# Minibinder designs against xanthine phosphoribosyltransferase

An arginine on a helix of the target, xanthine phosphoribosyltransferase, stood out at this site, where a serine, an aspartate and aromatic side chains of the starting binder gathered around it. Nearby, the fourth strand of the 92-residue binder paired with a target strand. All structures and binding outcomes described here were computed predictions, and none came from an experiment.

Target sequence: MKYEMISWARFHQDCRLLAEKLNSLGSFSTLIAVTRGGLAPAAILARELDIRIVETIGIKSYEQETQRGAASVIKGLSGAIATRPVEEILVIDDLADTGTTAQALRRILPGATFVAPYVKPQGACFIDHFIAQFPQDVWIYFPWDTDQDSLYRAPLARKEGAGV

Starting binder sequence: GPEATLTLRAGDDTYILIASRDDQARYAAVYREDENGDRELVNFVMMPIDASEEEFARFVAEHVLENIDLSGISQEELTALILDLVREVDAQ

Co-folded model of the target and the binder:
């Protein structure tokens, strides 16, 4: 099994590089973070791009054969977002793997700018700007999912069968 | 792009379901409209275009009824309404 570990230092540096690229391209007034993975890069981008209007959207991607490529929103967007100029909206996730999430969100927010620090080949065409591309078969371990002695540390609140 | 709209009422709340498609997928967005006309996105479904119209309509109906109490309509009835809407989109 191939994998890539992303340290906090690398993640921070890559998100700052992404912010630098975005700052050179235009002005964004609104940031939408795809939960949960998008929260960490959103914190960095919101600060670096001086964006104070930050909202979240929760979306589930399906991987079962009959529903493969399907997506549904589990936490939507407030009505206040509908009044924002869509061209000033930045949508951030941590990784575009298959791109299903970005594909769905482009329908909801046509004309918004979609970004992530990392992509895989299947997701890259749905992302406007990214910093690094990894092979499709590489498992990515983010710094909030790991610790010094393991590639993966389960969330503290998770109990067997509980979900979250 | 091609789209069609279905309005649903639940008590004092108005829900707007907008079905649409492109070459890749079918979409259904559900908004709750407040008294000021502002729309909150409360549900959204996307399914690949090679899935059947019936499968898509049933999937949408299930997600709507999990989150919205539309007393007086069964899942089968809502599925049929959504299927008609999908076919309206396809006819464009």
């Amino acid at each position: 099994m191939k994998y890539e570990m992303i340290s906090w230092a690398r993640f921070h540096q890559d998100c700052r590089l992404l912010a630098e690229k975005l700052n050179s391209l235009g002005s964004f007034s609104t940031l939408i973070a795809v939960t949960r993975g998008g929260l960490a890069p959103a914190a960095i981008l919101a600060r670096e791009l001086d964006i104070r209007i930050v909202e979240t959207i929760g979306i589930k991607s399906y991987e079962q054969e009959t529903q493969r490529g399907a997506a549904s929103v589990i936490k939507g967007l407030s009505g206040a977002i509908a009044t924002r100029p869509v061209e000033e909206i930045l949508v951030i996730d941590d990784l575009a793997d298959t791109g299903t999430t970005a594909q769905a969100l482009r329908r909801i927010l046509p004309g918004a700018t979609f970004v992530a620090p990392y992509v895989k080949p299947q997701g890259a065409c749905f992302i406007d700007h990214f910093i690094a591309q990894f092979p499709q078969d590489v498992w990515i371990y983010f710094p909030w999912d790991t610790d010094q002695d393991s590639l993966y540390r389960a969330p503290l609140a998770r109990k067997e069968g509980a979900g979250v | 792009g091609p789209e069609a709209t279905l309005t649903l009422r639940a008590g004092d709340d108005t829900y707007i379901l907008i079905a649409s498609r492109d070459d890749q997928a079918r979409y259904a967005a559900v908004y709750r409209e407040d008294e000021n006309g502002d729309r909150e996105l409360v549900n959204f479904v996307m399914m690949p275009i090679d899935a059947s119209e019936e499968e898509f309509a049933r999937f949408v109906a299930e997600h709507v009824l999990e989150n919205i109490d539309l007393s007086g309509i069964s899942q089968e009835e809502l599925t049929a309404l959504i299927l008609d809407l999908v076919r309206e989109v396809d006819a464009q």

Every replacement was made in the binder. Each design was compared with the parent sequence, meaning the best one up to that point.

## 1. R39W

The replacement R39W made predicted binding stronger, and it was carried forward. On strand 4, the binder's Arg39 had only grazed target Gly79 and Ala82, and Trp39 made similarly faint contact with these and Ser78. Elsewhere, binder Asp38 came to rest against target Gly79, and binder Leu41 against target Leu77. The tryptophan may therefore have helped indirectly, by settling this end of the strand.

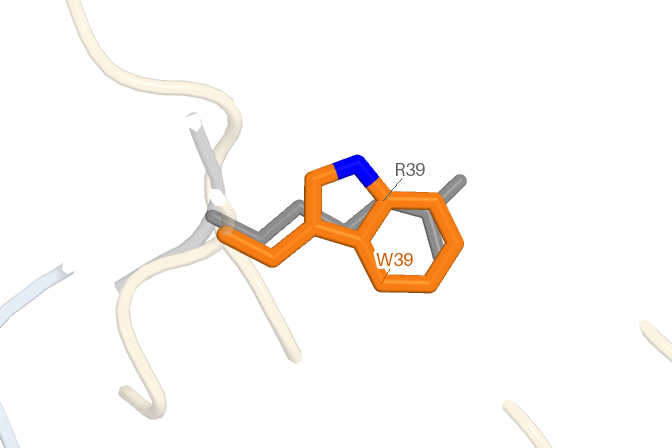
R39W, with the old side chain in gray and the new one in orange; target residues, blue in close-ups, were too distant to be drawn here. Only one of the repeated predictions is pictured each time, with dashes for its possible hydrogen bonds; a bond that most other predictions lack is treated as absent in the text.

## 2. D38G

With D38G, predicted binding was about the same, so the parent sequence stayed. The binder's Asp38, on strand 4, had lain against Gly79 at the start of a target helix, whereas glycine made no lasting contact. That contact apparently contributed little.

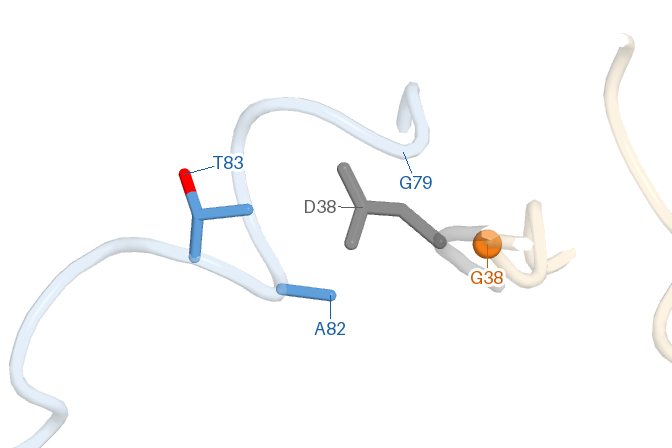
D38G beside target Gly79, Ala82 and Thr83.

## 3. L41F

Predicted binding became far weaker with L41F, which was discarded. Leu41, on binder strand 4, had formed a backbone hydrogen bond with target Leu77 while nestling against Leu77 and Ile108. Phenylalanine met target Val73 and Gly76 instead, and the hydrogen bond disappeared. The binder's Asp38 and Glu40 also lost their contacts with target Gly79 and Ser78. Although still hydrophobic, the larger, rigid ring probably fitted too poorly to let the backbones meet.

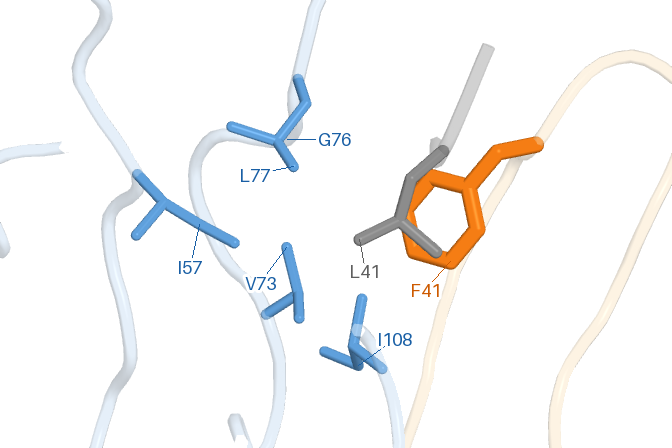
L41F among target Ile57, Val73, Gly76, Leu77 and Ile108.

## 4. E40G

E40G gave stronger predicted binding and joined R39W in the parent sequence. Glu40, on binder strand 4, had leaned on target Ser78, while Gly40 only skimmed target Leu77, Ser78 and Gly79. Binder Leu41 also stopped packing against Leu77, though their backbone hydrogen bond remained. These losses did not explain the gain. Removing a charge or freeing the backbone beside the target loop may have helped.

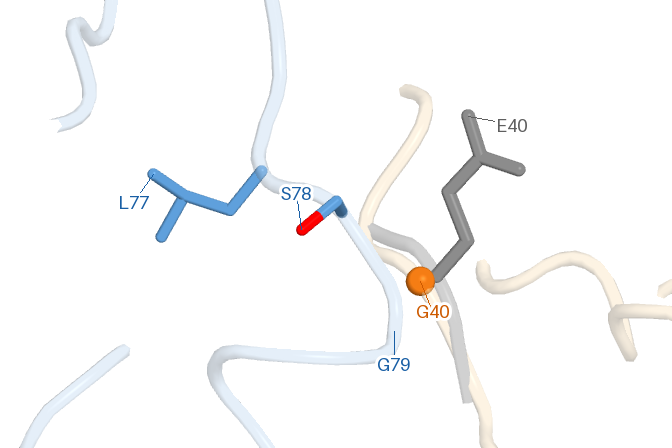
E40G next to target Leu77, Ser78 and Gly79.

## 5. M46S

The M46S design was predicted to bind far more weakly and was dropped. On strand 4, the binder's Met46 had reached Thr100, Gln103 and Ala104 on a target helix. Serine kept the backbone hydrogen bond to target Ala71 but touched none of them. New contacts, including binder Met47 with target Ala70, did not compensate. Strand pairing alone seemed insufficient here without a long nonpolar side chain to cover the helix.

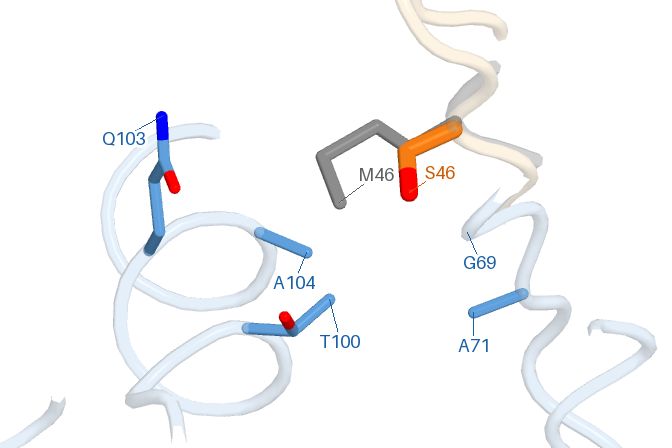
M46S with target Ala71, Thr100, Gln103 and Ala104.

## 6. S20Q/D34L

Together, S20Q/D34L left predicted binding much weaker, and neither was kept. Ser20, on binder strand 2, had hydrogen-bonded to target Arg107, which the longer glutamine merely brushed. Asp34, on binder strand 3, had been in marginal contact with target Gly79, and leucine found no steady partner. The lost bond to the arginine was a plausible cause, but this design could not separate the two replacements.

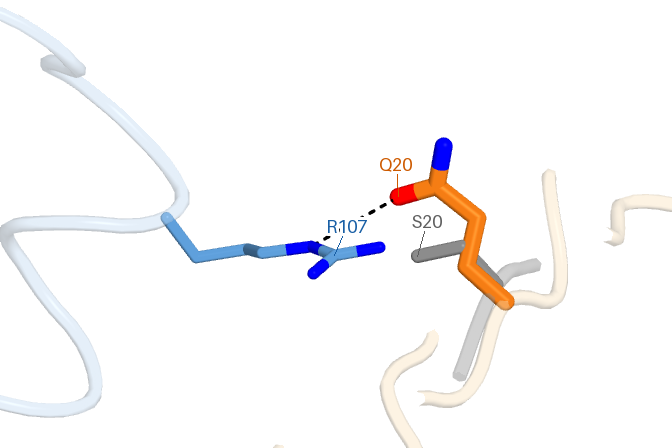
S20Q beside target Arg107.

## 7. L41A

L41A weakened predicted binding greatly and was set aside. The binder's Leu41 had touched target Ile108 and bonded to the backbone of target Leu77, but alanine held no stable contact. Binder Asp38 also left target Gly79. Since alanine has the same backbone groups as leucine, the larger side chain presumably had held them in position.

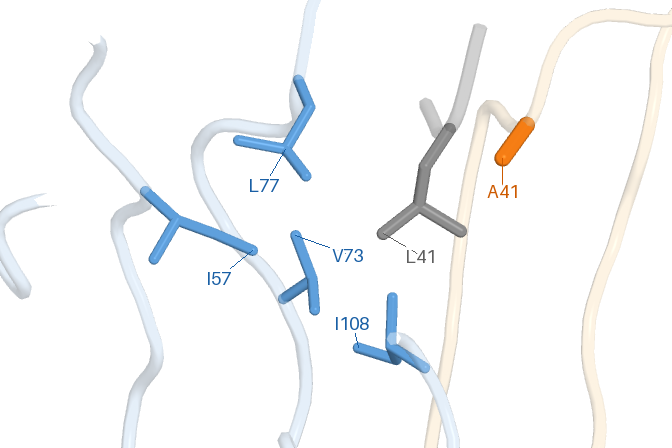
L41A with target Ile57, Val73, Leu77 and Ile108.

## 8. L41I

Weaker predicted binding followed L41I, so leucine stayed. The binder's Ile41 preserved the backbone hydrogen bond with target Leu77 and the contact with Ile108, and it also reached target Ala82. The contacts thus offered no clear reason for the decline. Isoleucine branches closer to the backbone than leucine, which suggested that shape mattered as well as size.

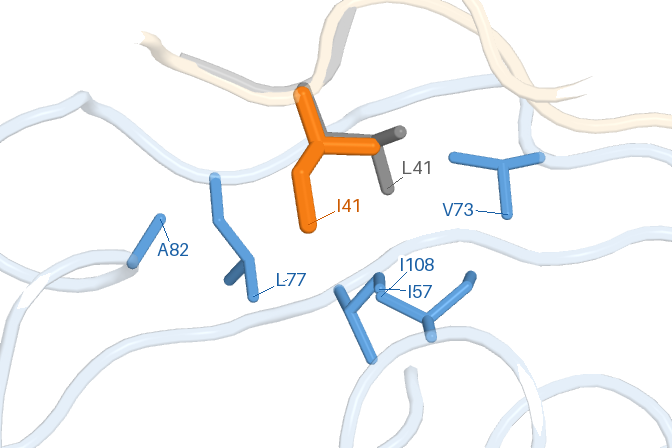
L41I among target Val73, Leu77, Ala82 and Ile108.

## 9. P48Y

For P48Y, predicted binding was weaker, and the parent sequence was retained. Pro48, on binder strand 4, had sat against target Gly69 and Ala70. Tyrosine contacted target Arg68, Gly69 and Gln103, adding a backbone hydrogen bond with Gly69 and a hydrogen bond to Gln103. However, it left Ala70, and binder Phe59 parted from target Gln67. Proline's compact, rigid ring may have been worth more than polar bonds that must compete with water.

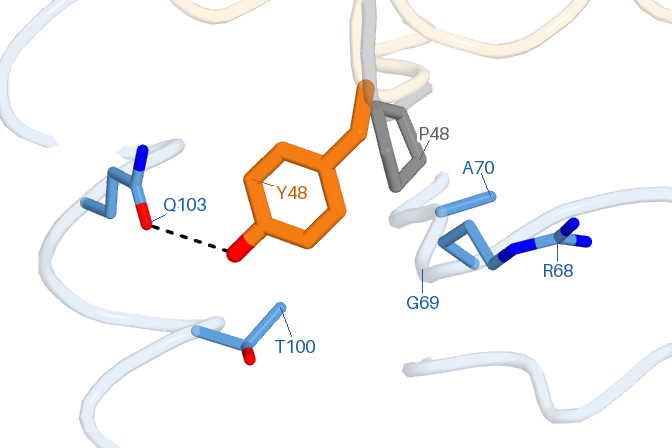
P48Y near target Arg68, Gly69, Ala70 and Gln103.

## 10. E55M

E55M left predicted binding essentially unchanged and was not adopted. Glu55, on binder helix 1, had scarcely reached target Thr66, and methionine made no persistent contact. The position seemed too peripheral for its charge to matter much.

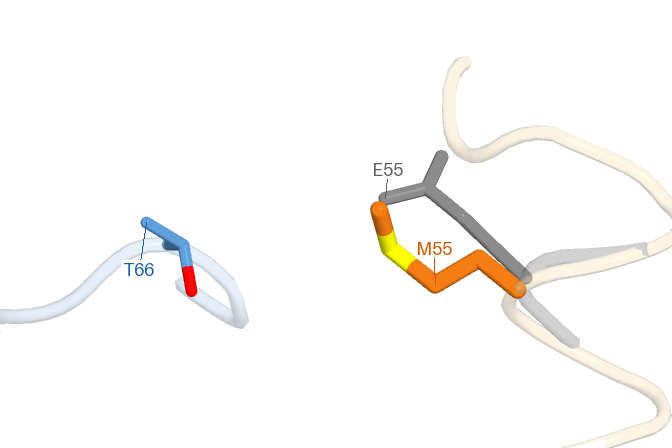
E55M with target Thr66.

## 11. H63Q

The H63Q design roughly matched the parent sequence in predicted binding and did not replace it. His63, on binder helix 1, had hydrogen-bonded to target Tyr62 and rested against Ser72. Glutamine stayed against Ser72 and bonded to it instead, while binder Asn43 gained a hydrogen bond to the backbone of target Val73. One polar arrangement appeared to substitute for another.

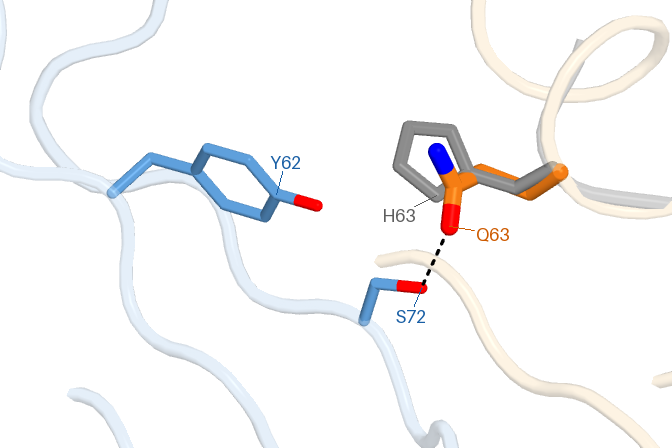
H63Q alongside target Tyr62 and Ser72.

## 12. G40Y/M46W

Combining G40Y/M46W resulted in weaker predicted binding, and both were dropped. Where binder Gly40 had made only glancing contact, tyrosine lay against target Gly79 and Ala80. Binder Trp46 kept the backbone bond to target Ala71 and touched target Ile59, Ala71 and Ala104, giving up Thr100 and Gln103. Despite new contacts around binder Asp22, binder Leu41 lost its bond with target Leu77, and binder Phe44 left target Arg107. The added bulk may have displaced strand 4, though neither replacement could be blamed alone.

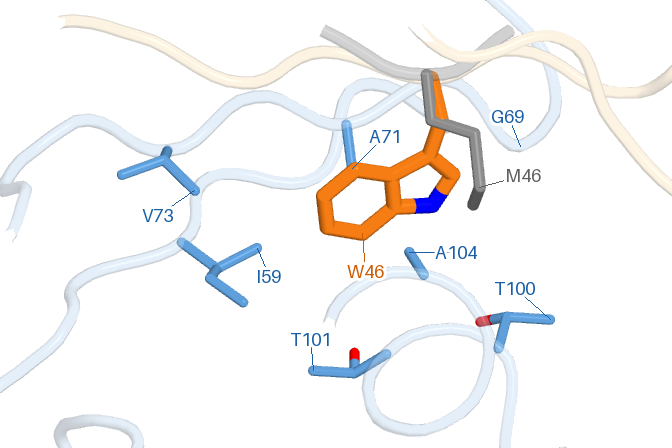
M46W among target Ile59, Ala71, Thr100 and Ala104.

## 13. D38S

Predicted binding held steady with D38S, which was not carried forward. In this parent sequence, binder Asp38 touched target Gly79 and Thr83, while serine reached only Gly79. Neither the negative charge nor aspartate's contact with Thr83 appeared necessary.

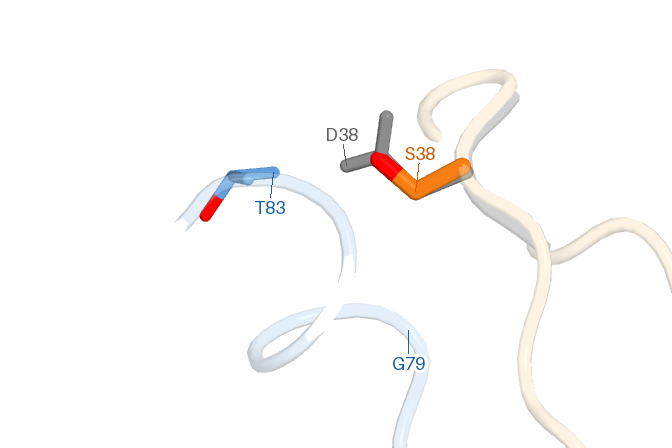
D38S next to target Gly79 and Thr83.

## 14. D38A

D38A made no appreciable difference to predicted binding, and the parent sequence remained. Like serine, the binder's alanine kept the contact with target Gly79 and lost Thr83. The position seemed to accept small residues whether polar or nonpolar.

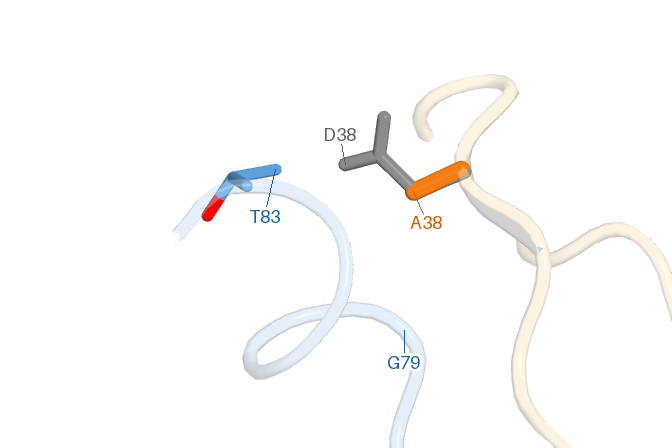
D38A beside target Gly79 and Thr83.

## 15. L41P

With L41P, predicted binding was far weaker, and the design was abandoned. The binder could not be placed reliably on the target, so no new contacts could be described. Proline lacks an amide hydrogen and tends to distort strands, so it may have disrupted both the pairing with target Leu77 and the fit against Ile108 that leucine had provided.

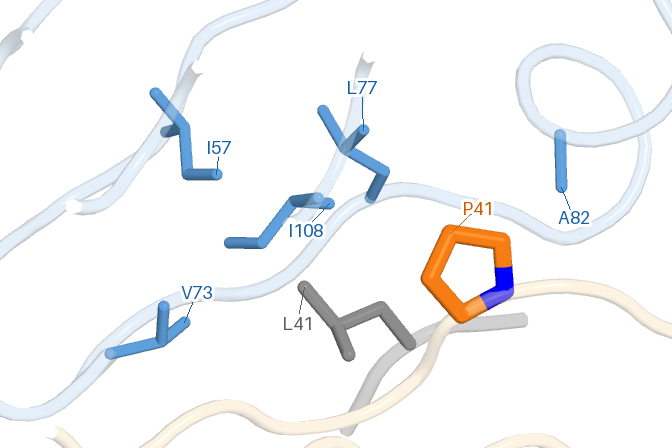
L41P with target Val73, Leu77, Ala82 and Ile108.

## 16. S20I

The replacement S20I weakened predicted binding and was not kept. Isoleucine has no hydroxyl to reproduce the hydrogen bond from binder Ser20 to target Arg107, and it hardly touched the arginine. This isolated replacement supported the inference that a small hydrogen-bonding side chain suited the position.

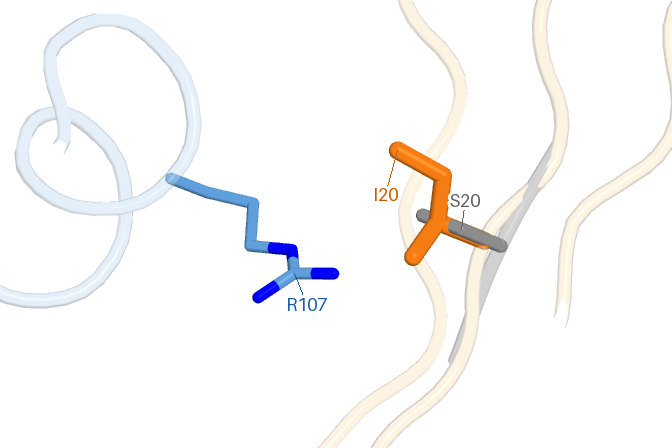
S20I near target Arg107.

## 17. D38L/N43T

Predicted binding grew stronger with D38L/N43T, and both were kept. Binder Leu38 covered target Gly79 and Thr83 as aspartate had, but with a nonpolar surface. Further along strand 4, Asn43 had only grazed target Val73, whereas Thr43 hydrogen-bonded to its backbone. Binder Leu41 also gained contact with Val73, and binder His63 a hydrogen bond to target Ser72. Threonine favors strands and may have firmed up the pairing, but neither replacement was tried alone.

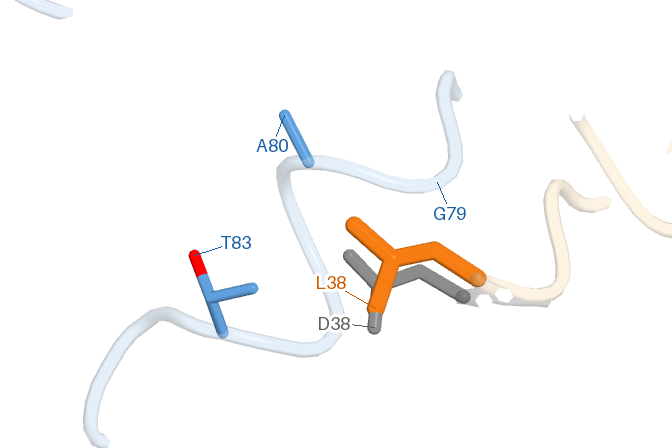
D38L with target Gly79, Ala80 and Thr83.

## The final design and what the target favored

Design 17 was the best overall. It carried D38L/R39W/E40G/N43T, had a confidently modelled interface and was predicted to bind far more strongly than the starting binder.

Final binder sequence: GPEATLTLRAGDDTYILIASRDDQARYAAVYREDENGLWGLVTFVMMPIDASEEEFARFVAEHVLENIDLSGISQEELTALILDLVREVDAQ

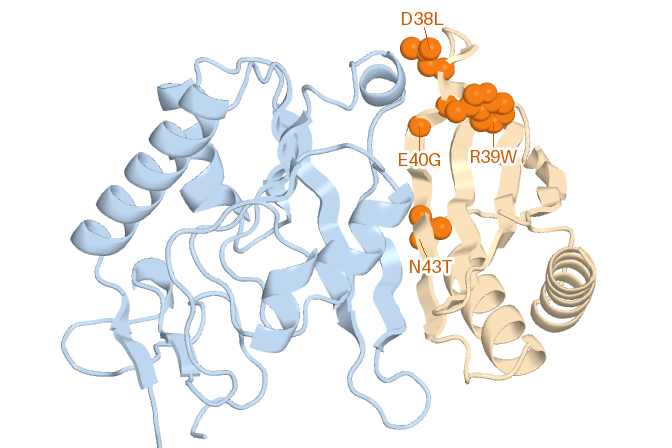
The final complex, with the target in pale blue, the binder in pale orange and side chains that differ from the start as orange spheres.

The predictions favored a binder strand whose positions 41, 44 and 46 paired with the backbone of target Leu77, Val73 and Ala71, while their hydrophobic side chains covered the neighboring helix. Leucine was preferred at 41, against target Val73 and Ile108, and methionine at 46, against target Gln103 and Ala104. Binder Phe44 lay between them but was never varied. Around target Arg107, the predictions favored a small hydrogen-bonding serine at binder position 20, accompanied by the unvaried salt bridge from Asp22 and aromatic contact from Tyr27.

Elsewhere on the binder, they favored tryptophan at 39, glycine at 40, proline at 48, and Leu38 together with Thr43. Positions 38, 55 and 63 tolerated the single replacements tried. The predictions argued against phenylalanine, alanine, proline or even isoleucine at 41, serine at 46, isoleucine at 20 and tyrosine at 48, as well as the pairs S20Q/D34L and G40Y/M46W.